Student: The target is a HAMP domain-containing histidine kinase from Nitrosopumilus, possibly just one domain: MEVEQQLVKQNEVLRSEIEQKSAELVKSERLATIGTMASRVAHDLKNPLTIIQTYSDMLTPEILSKLDSKGKEKWLRLQNAVLDMNRLIEDVLDFARTSEIKKSQSSFLHIVKLALNNVARSYGITINLPENDVMVNCDSRKIESVMSNLLNNAIHSINGHGEIDITVSSDSEHVTIHVKDSGPGIPEENLEKIFEPMFTTKSTGTGLGLVICKSIIEQHGGSISVSNKPTTFTIKLPKHD

The starting design is a 79-residue minibinder: MKTYFQVRFKNGMIINVLGEPDGDSLIIRFSYDPDPTDEDALPVLTIRIKKKLTKEELKKFVKEFGEEEDVEFLKEEEE

A model of the two together, with the target as the first chain:
């Protein structure tokens, strides 16, 4: 009697768990298929875009020497469009990867220096680097991608003259990174939405950049958040596993 | 503002390290313009750092922005 009721109850629990696992598997397989298709498209676009970027970079000194200030600005916009397309492709590839992160102690300042190579070209924006370096237990290539995405968002938001402040600090348990910009801020209605897939207020964005940032940071056991006035992205990473 | 040194990378990027002699910060300005004194120069990236590094440490720091094996130092100024 009691044993029979226990078995029936356990059977109902197991059935529910099987149904939940089955739904999770179907969802996971659908996401993997979408990622595979996106990865194939991104790989096919990478070659022609690399050619465009290479020749654009090679021609830049000569072209700039022949243009007035308005022409130089238009050329810079063209180069930023190429850089934006490269970033979108890498975002798609990063989003498609099932990522196993590989943590090591890395210089944060070095990560930022590498991220700056992928930052949109701008006039009138100054990026203030951290005063002191901090070692971070992280997958440095993935954190470099996060920093590049945050810096490009800040540059786009400022649209003109302004500053971006990168600070890093640590305590006994966490490393805290701030990326603050002098831009107009994020509308209150969008604060929770900016981390959603495909959310973007930009006509040229895919809405993947901040989703990827959140995924990478959470894979590290950390958190990312945003606040306004001024716009500040805050990343917390654990110092130890 | 005074030019501390310049670096040219293989891709044509020129990095100018600038600062006031009695200031506490340095400006690192990335440009494709070979004449950093040209007022019409259009920098493509500007970074500010504190003066905490020796000149040799600063050159090493700047060199690491490129992944090139050959980095040409174009101009060096004392003080």
């Amino acid at each position: 009697m009691e044993v029979e009721q226990q078995l029936v109850k356990q059977n109902e629990v197991l059935r529910s768990e099987i149904e939940q696992k089955s739904a999770e598997l179907v969802k996971s397989e659908r996401l993997a298929t979408i990622g595979t298709m996106a990865s194939r498209v991104a790989h096919d676009l990478k070659n022609p875009l690399t050619i465009i970027q290479t020749y654009s970079d090679m021609l830049t000194p000569e072209i700039l020497s022949k243009l007035d200030s308005k022409g130089k600005e238009k050329w810079l916009r063209l180069q930023n469009a190429v850089l934006d397309m490269n970033r979108l492709i890498e975002d798609v590839l990063d989003f498609a990867r099932t990522s196993e992160i590989k943590k090591s102690q890395s210089s944060f300042l070095h990560i930022v220096k590498l991220a700056l190579n992928n930052v949109a070209r701008s006039y009138g924006i100054t990026i203030n680097l951290p005063e002191n370096d901090v070692m971070v237990n992280c997958d440095s290539r993935k954190i470099e991608s996060v920093m590049s995405n945050l810096l490009n968002n800040a540059i786009h938001s400022i649209n003109g003259h302004g500053e971006i402040d990168i600070t890093v600090s640590s305590d006994s348990e966490h490393v805290t990174i701030h990326v603050k910009d002098s831009g107009p801020g994020i509308p209150e209605e969008n604060l929770e939405k900016i981390f959603e897939p495909m959310f973007t207020t930009k006509s040229t964005g895919t809405g993947l950049g901040l989703v990827i940032c959140k995924s990478i940071i959470e894979q590290h056991g950390g958190s990312i958040s945003v606040s306004n006035k001024p716009t500040t992205f805050t990343i917390k990473l654990p110092k130890h596993d | 503002m005074k030019t501390y040194f310049q670096v040219r990378f293989k891709n044509g990027m020129i990095i100018n390290v600038l600062g006031e002699p009695d200031g506490d910060s340095l400006i690192i300005r990335f440009s494709y313009d070979p004449d950093p004194t040209d007022e019409d120069a259009l920098p493509v990236l500007t970074i500010r750092i504190k003066k905490k590094l020796t000149k040799e440490e600063l050159k090493k720091f700047v060199k690491e922005f490129g992944e090139e094996e050959d980095v040409e130092f174009l101009k060096e100024e004392e003080e």

How does it sit?

Tutor: All structures and outcomes here come from computation, without experimental testing. The binder's strand 4 makes backbone hydrogen bonds to target S122, I127 and L129. Its helix 1 lies against target K113 and L116, while loop residues Y32 and L42 reach the target helices around T60 and K72. Each variant is compared with the parent, the best design so far.

Student: What does Y32Q do?

Tutor: It ranks better and becomes the parent. Glutamine keeps this loop's contact with target T60 and its hydrogen bond to R121, but leaves L64. A slimmer polar side chain apparently suits the spot.

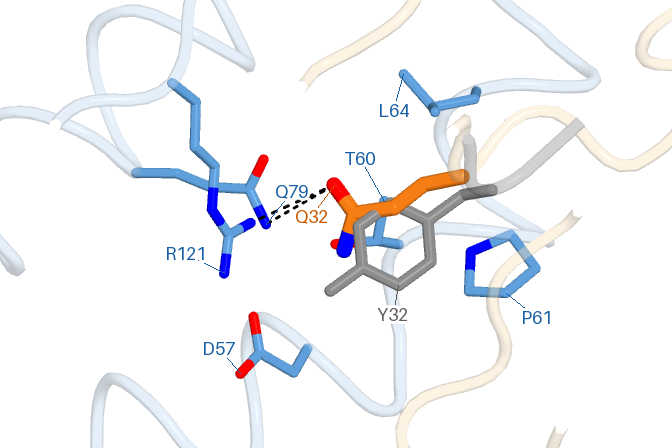
Y32Q near target T60, L64 and R121, with the old side chain gray, the new one orange and target residues blue. Throughout, dashed lines are the polar contacts of just the one model drawn; the text follows the consensus of the predictions, so the two can differ.

Student: And I47Y/E64V?

Tutor: This is a far poorer predicted binder, with no reliable pose. In the parent, strand residue I47 grazes target L116 and I127, and helix residue E64 forms a salt bridge with target K113. Tyrosine may be too bulky, and valine is uncharged, but their effects are inseparable.

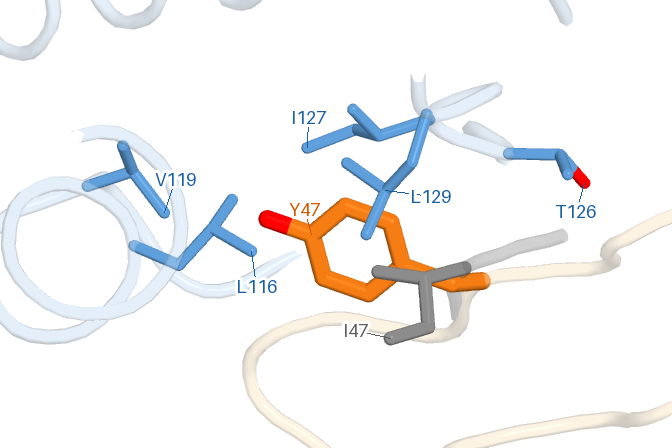
I47Y overlaid on the parent's pose, near target L116, I127 and L129.

Student: What about M13L/E64Q?

Tutor: It ranks far worse, and its placement is uncertain. M13, on strand 2, rests against target D57 in the parent. Leucine has less reach, and glutamine lacks the charge that pairs with target K113. Either change could be responsible.

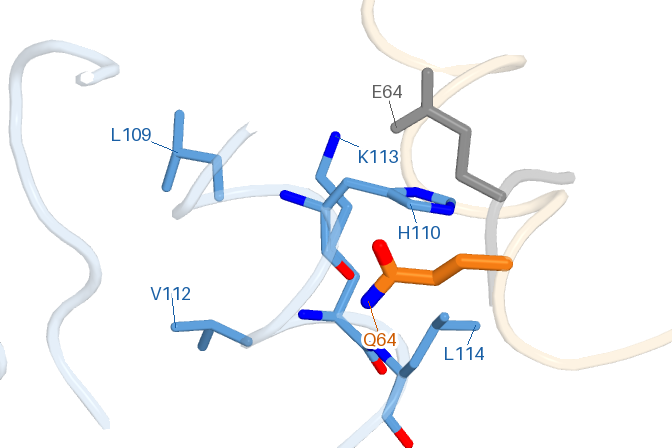
E64Q overlaid on the parent's pose, near target H110, K113 and L114.

Student: How does F9K/I47L fare?

Tutor: It is predicted to bind more tightly, and both changes carry forward. Leucine packs against target L116 and I127, which isoleucine only brushed, suggesting a better hydrophobic fit. K9, on strand 1, just reaches target N117, and binder E67 gains a salt bridge to target R141. Neither change can take sole credit.

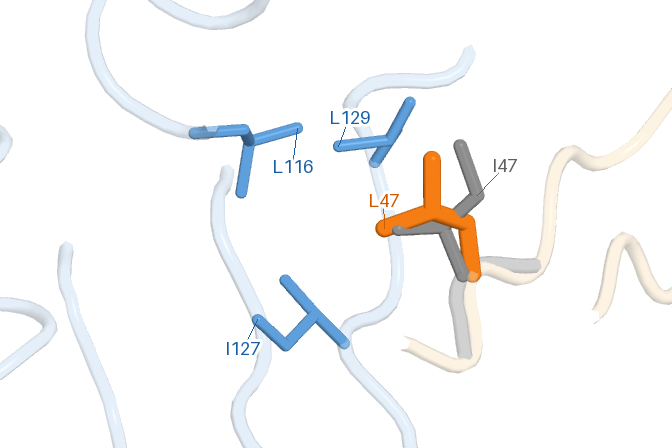
I47L beside target L116, I127 and L129.

Student: What happens with D38N/R48M?

Tutor: Predicted binding is far weaker. Neutralizing loop residue D38 removes its salt bridge to target K72, and binder D33 loses that partner too. M48 keeps the strand's backbone bonds and its contact with target N128. Losing either charge might matter.

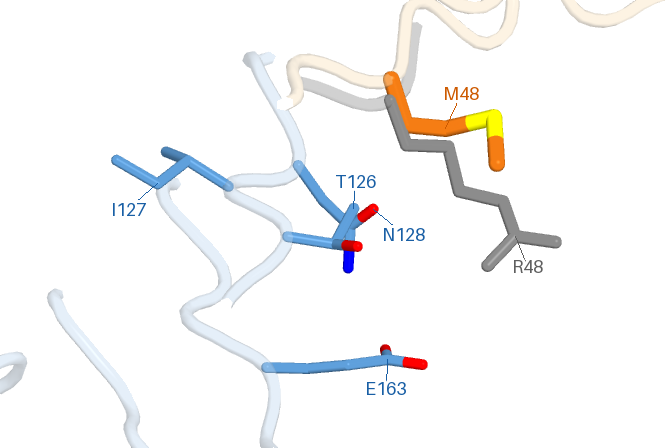
R48M near target T126, I127, N128 and E163.

Student: And P34W?

Tutor: It ranks about the same, so the parent stays. The loop proline lies against target P61 and S65, whereas tryptophan finds no lasting contact. That packing seems dispensable.

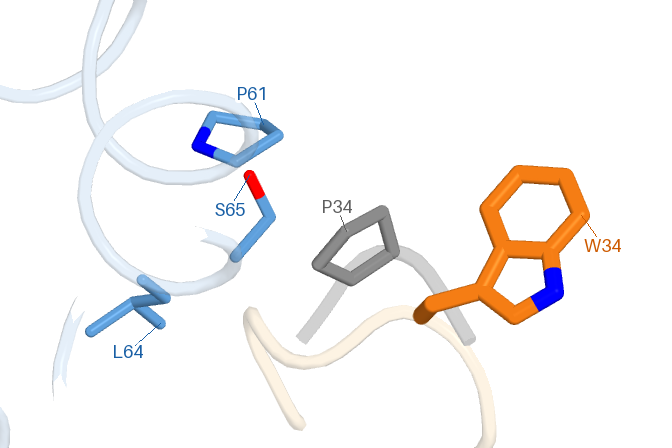
P34W near target P61, L64 and S65.

Student: What of V44A/R48L/K50Q/F65M?

Tutor: The variant is a much poorer predicted binder and has no dependable pose. It shrinks V44, which meets target R121, and removes the charges of R48 and K50, the latter paired with target E131. It also replaces the ring lying on target K113 and L116. The blame cannot be apportioned.

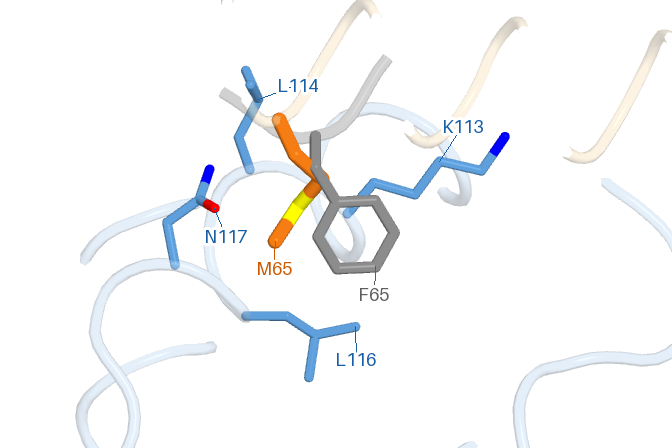
F65M overlaid on the parent's pose, near target K113, L116 and N117.

Student: Does D33S/A41V matter?

Tutor: The ranking hardly moves. Serine gives up the loop's salt bridge from position 33 to target K72, but binder D40 forms one, perhaps compensating. Position 41 merely shifts from grazing target K72 to grazing Y123.

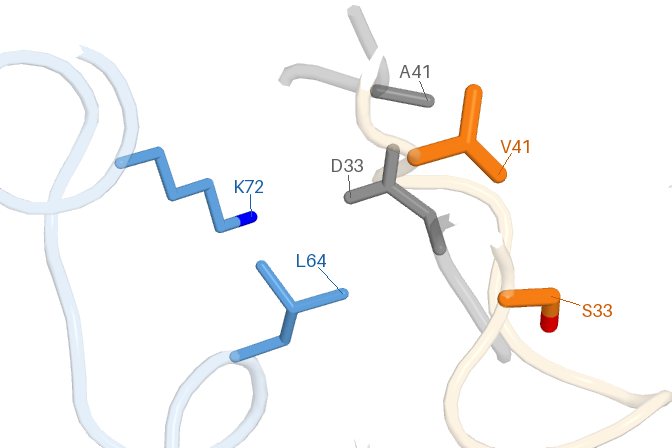
D33S and A41V near target L64 and K72.

Student: How about I14V/K50R?

Tutor: It is predicted to bind about as well as the parent. Position 14 has no steady target contact either way. Arginine trades lysine's salt bridge with target E131 for one with D165, plausibly an even exchange.

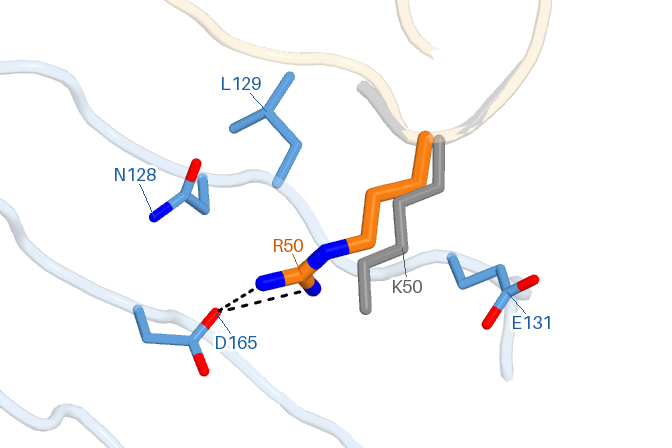
K50R near target N128, E131 and D165.

Student: And F65Y?

Tutor: It ranks level with the parent. Tyrosine stays on target L116 and adds a hydrogen bond involving backbone with N117, but loses K113. Binder E67 also loses its salt bridge to target R141, so gains and losses may cancel.

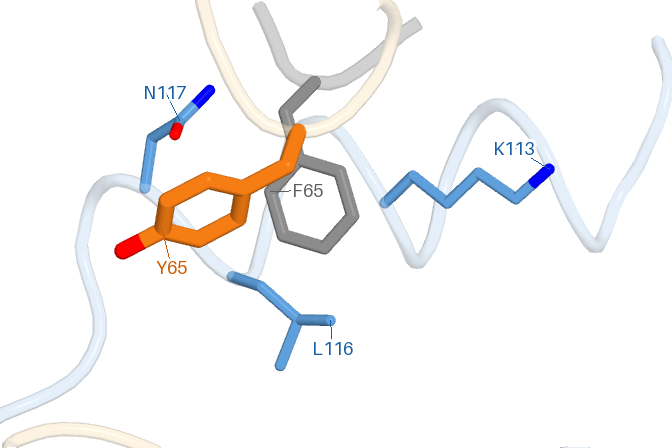
F65Y beside target K113, L116 and N117.

Student: What does L45M/E64K give?

Tutor: Predicted binding is essentially unchanged. Methionine keeps the strand's contact with target L116 and adds a backbone bond to S122. Reversing the charge at 64 removes the salt bridge to target K113, so that bridge seems inessential, unless M45 compensates.

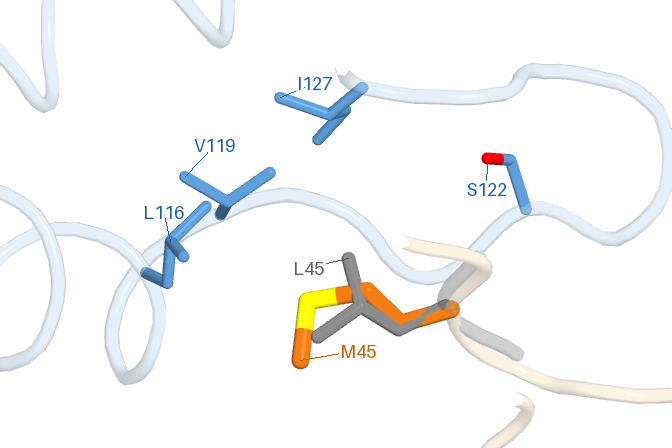
L45M near target L116, V119, S122 and I127.

Student: And V44F/F65M?

Tutor: This is a better predicted binder and the new parent. F44 keeps valine's contact with target R121 and backbone bond to S122, and a ring could offer arginine a broader surface. Flexible M65 retains target K113 and L116 while adding a hydrogen bond, through backbone, with N117. Tyrosine made such a bond without benefit, so it alone is an unlikely explanation.

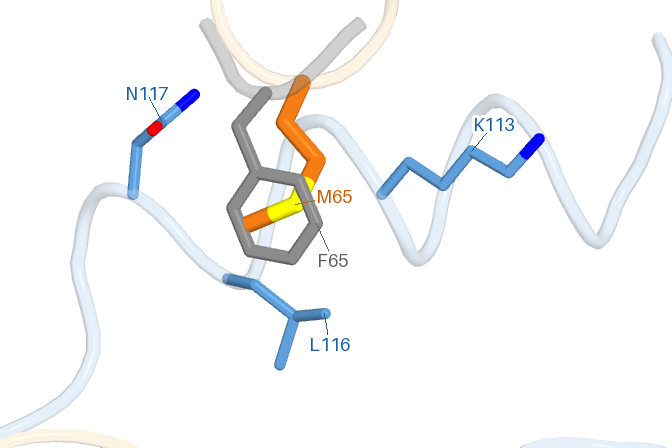
F65M beside target K113, L116 and N117.

Student: What about I15V/T46V/K50Y/V62I?

Tutor: It ranks better, and all four changes are kept. V46 preserves threonine's packing on target T126 and backbone pairing with I127. Y50 spreads across target N128 as well as E131, and binder K9 now hydrogen-bonds to target N117. Positions 15 and 62 make no steady target contact before or after. The source of the gain is unclear.

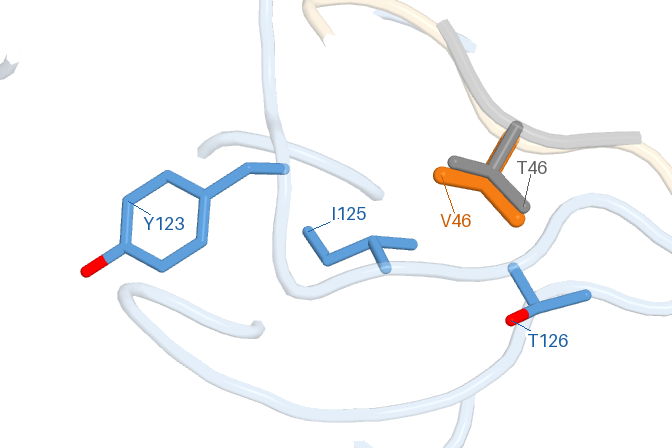
T46V near target Y123, I125 and T126.

Student: How does Q32N/L45F/V46I/E64H do?

Tutor: It is predicted to bind far more weakly, with no trustworthy pose. Asparagine may be too short for glutamine's hydrogen bonds to target R121 and the D57 backbone. The larger residues at 45 and 46 could crowd the strand pairing, and histidine replaces the acid facing target K113. Any of these might contribute.

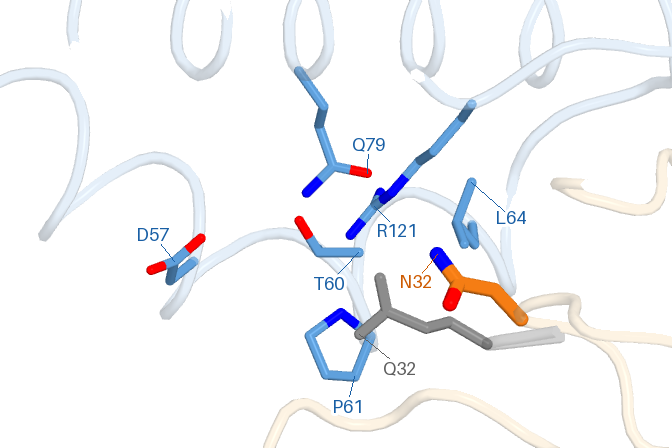
Q32N near target D57, T60 and R121.

Student: And D33E/I49V?

Tutor: It ranks much like the parent. The longer acid keeps the salt bridge to target K72 and also touches L64. Position 49 only skims target L129 with either side chain.

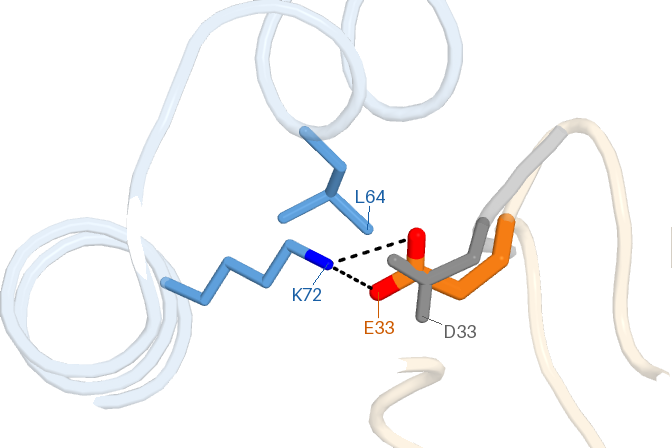
D33E beside target L64 and K72.

Student: What happens with F44Y/L47M/R48Q/E64D?

Tutor: It ranks far worse and cannot be placed reliably. The changes alter the ring on target R121, the leucine on target L116 and I127, the arginine hydrogen-bonded to target N128, and the reach of the acid facing target K113. Replacing R48 again accompanies a large drop, though never as the only change.

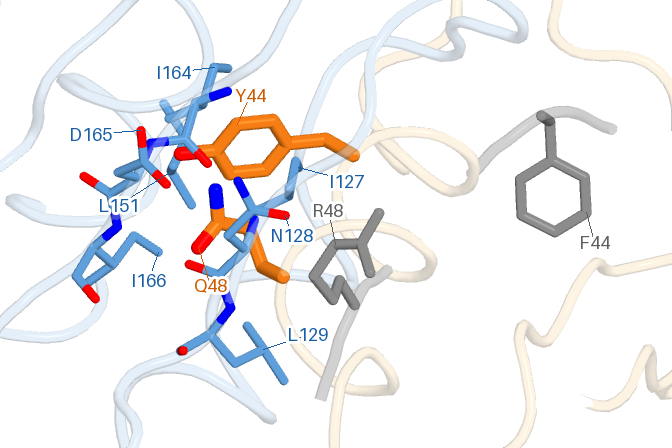
R48Q and F44Y overlaid on the parent's pose, with target I127, N128, L129 and D165.

Student: What about V46T/Y50K?

Tutor: Predicted binding stays about the same. Threonine keeps the contacts with target T126 and I127, while lysine keeps E131 but loses N128. Since these reversions cost little, the earlier gain may owe something to I15V or V62I, which the contacts do not explain.

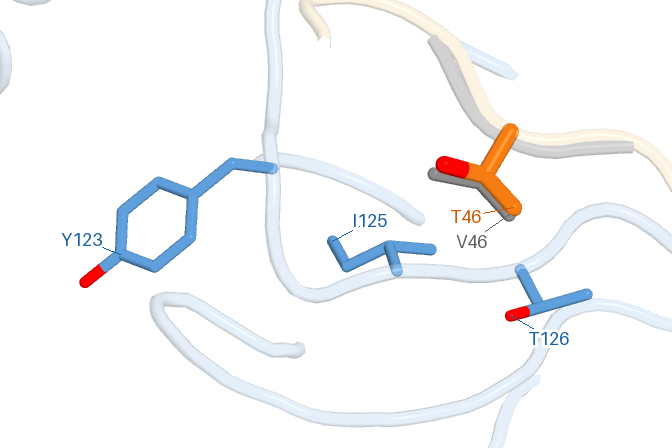
V46T near target Y123, I125 and T126.

Student: Which design is best overall?

Tutor: The one carrying F9K/I15V/Y32Q/V44F/T46V/I47L/K50Y/V62I/F65M ranks far better than the start and has a confidently predicted interface: MKTYFQVRKKNGMIVNVLGEPDGDSLIIRFSQDPDPTDEDALPFLVLRIYKKLTKEELKKFIKEMGEEEDVEFLKEEEE

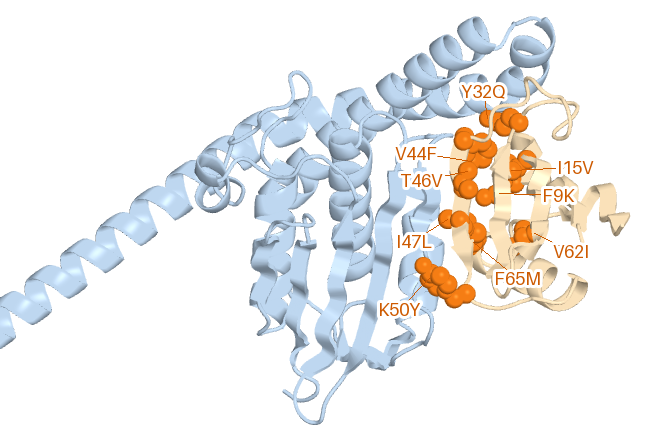
The final complex, target pale blue and binder pale orange, with side chains that differ from the start as orange spheres.

Student: So what does this target want?

Tutor: The predictions favor a binder strand paired with the backbone of target S122, I127 and L129. Along it, they favor phenylalanine at 44 against target R121, valine or threonine at 46 on target T126, leucine at 47 on target L116 and I127, and arginine at 48 beside target N128. The binder's helix supplies hydrophobic F61 and M65 against target K113, L129 and L116. Its loop offers glutamine at 32 to target D57 and R121, an acid near target K72, and L42 and P43 against target Y123. Binder K9 adds a polar link to target N117, while position 50 accepts lysine, arginine or tyrosine.

Most of these preferences come from combined changes, as do the cautions. The predictions argue against replacing binder R48, stripping the acids around target K72, or crowding the strand with aromatics at 45 or 47. Keeping E64 is prudent, since most variants replacing it rank far worse, although the tolerated lysine leaves its role uncertain.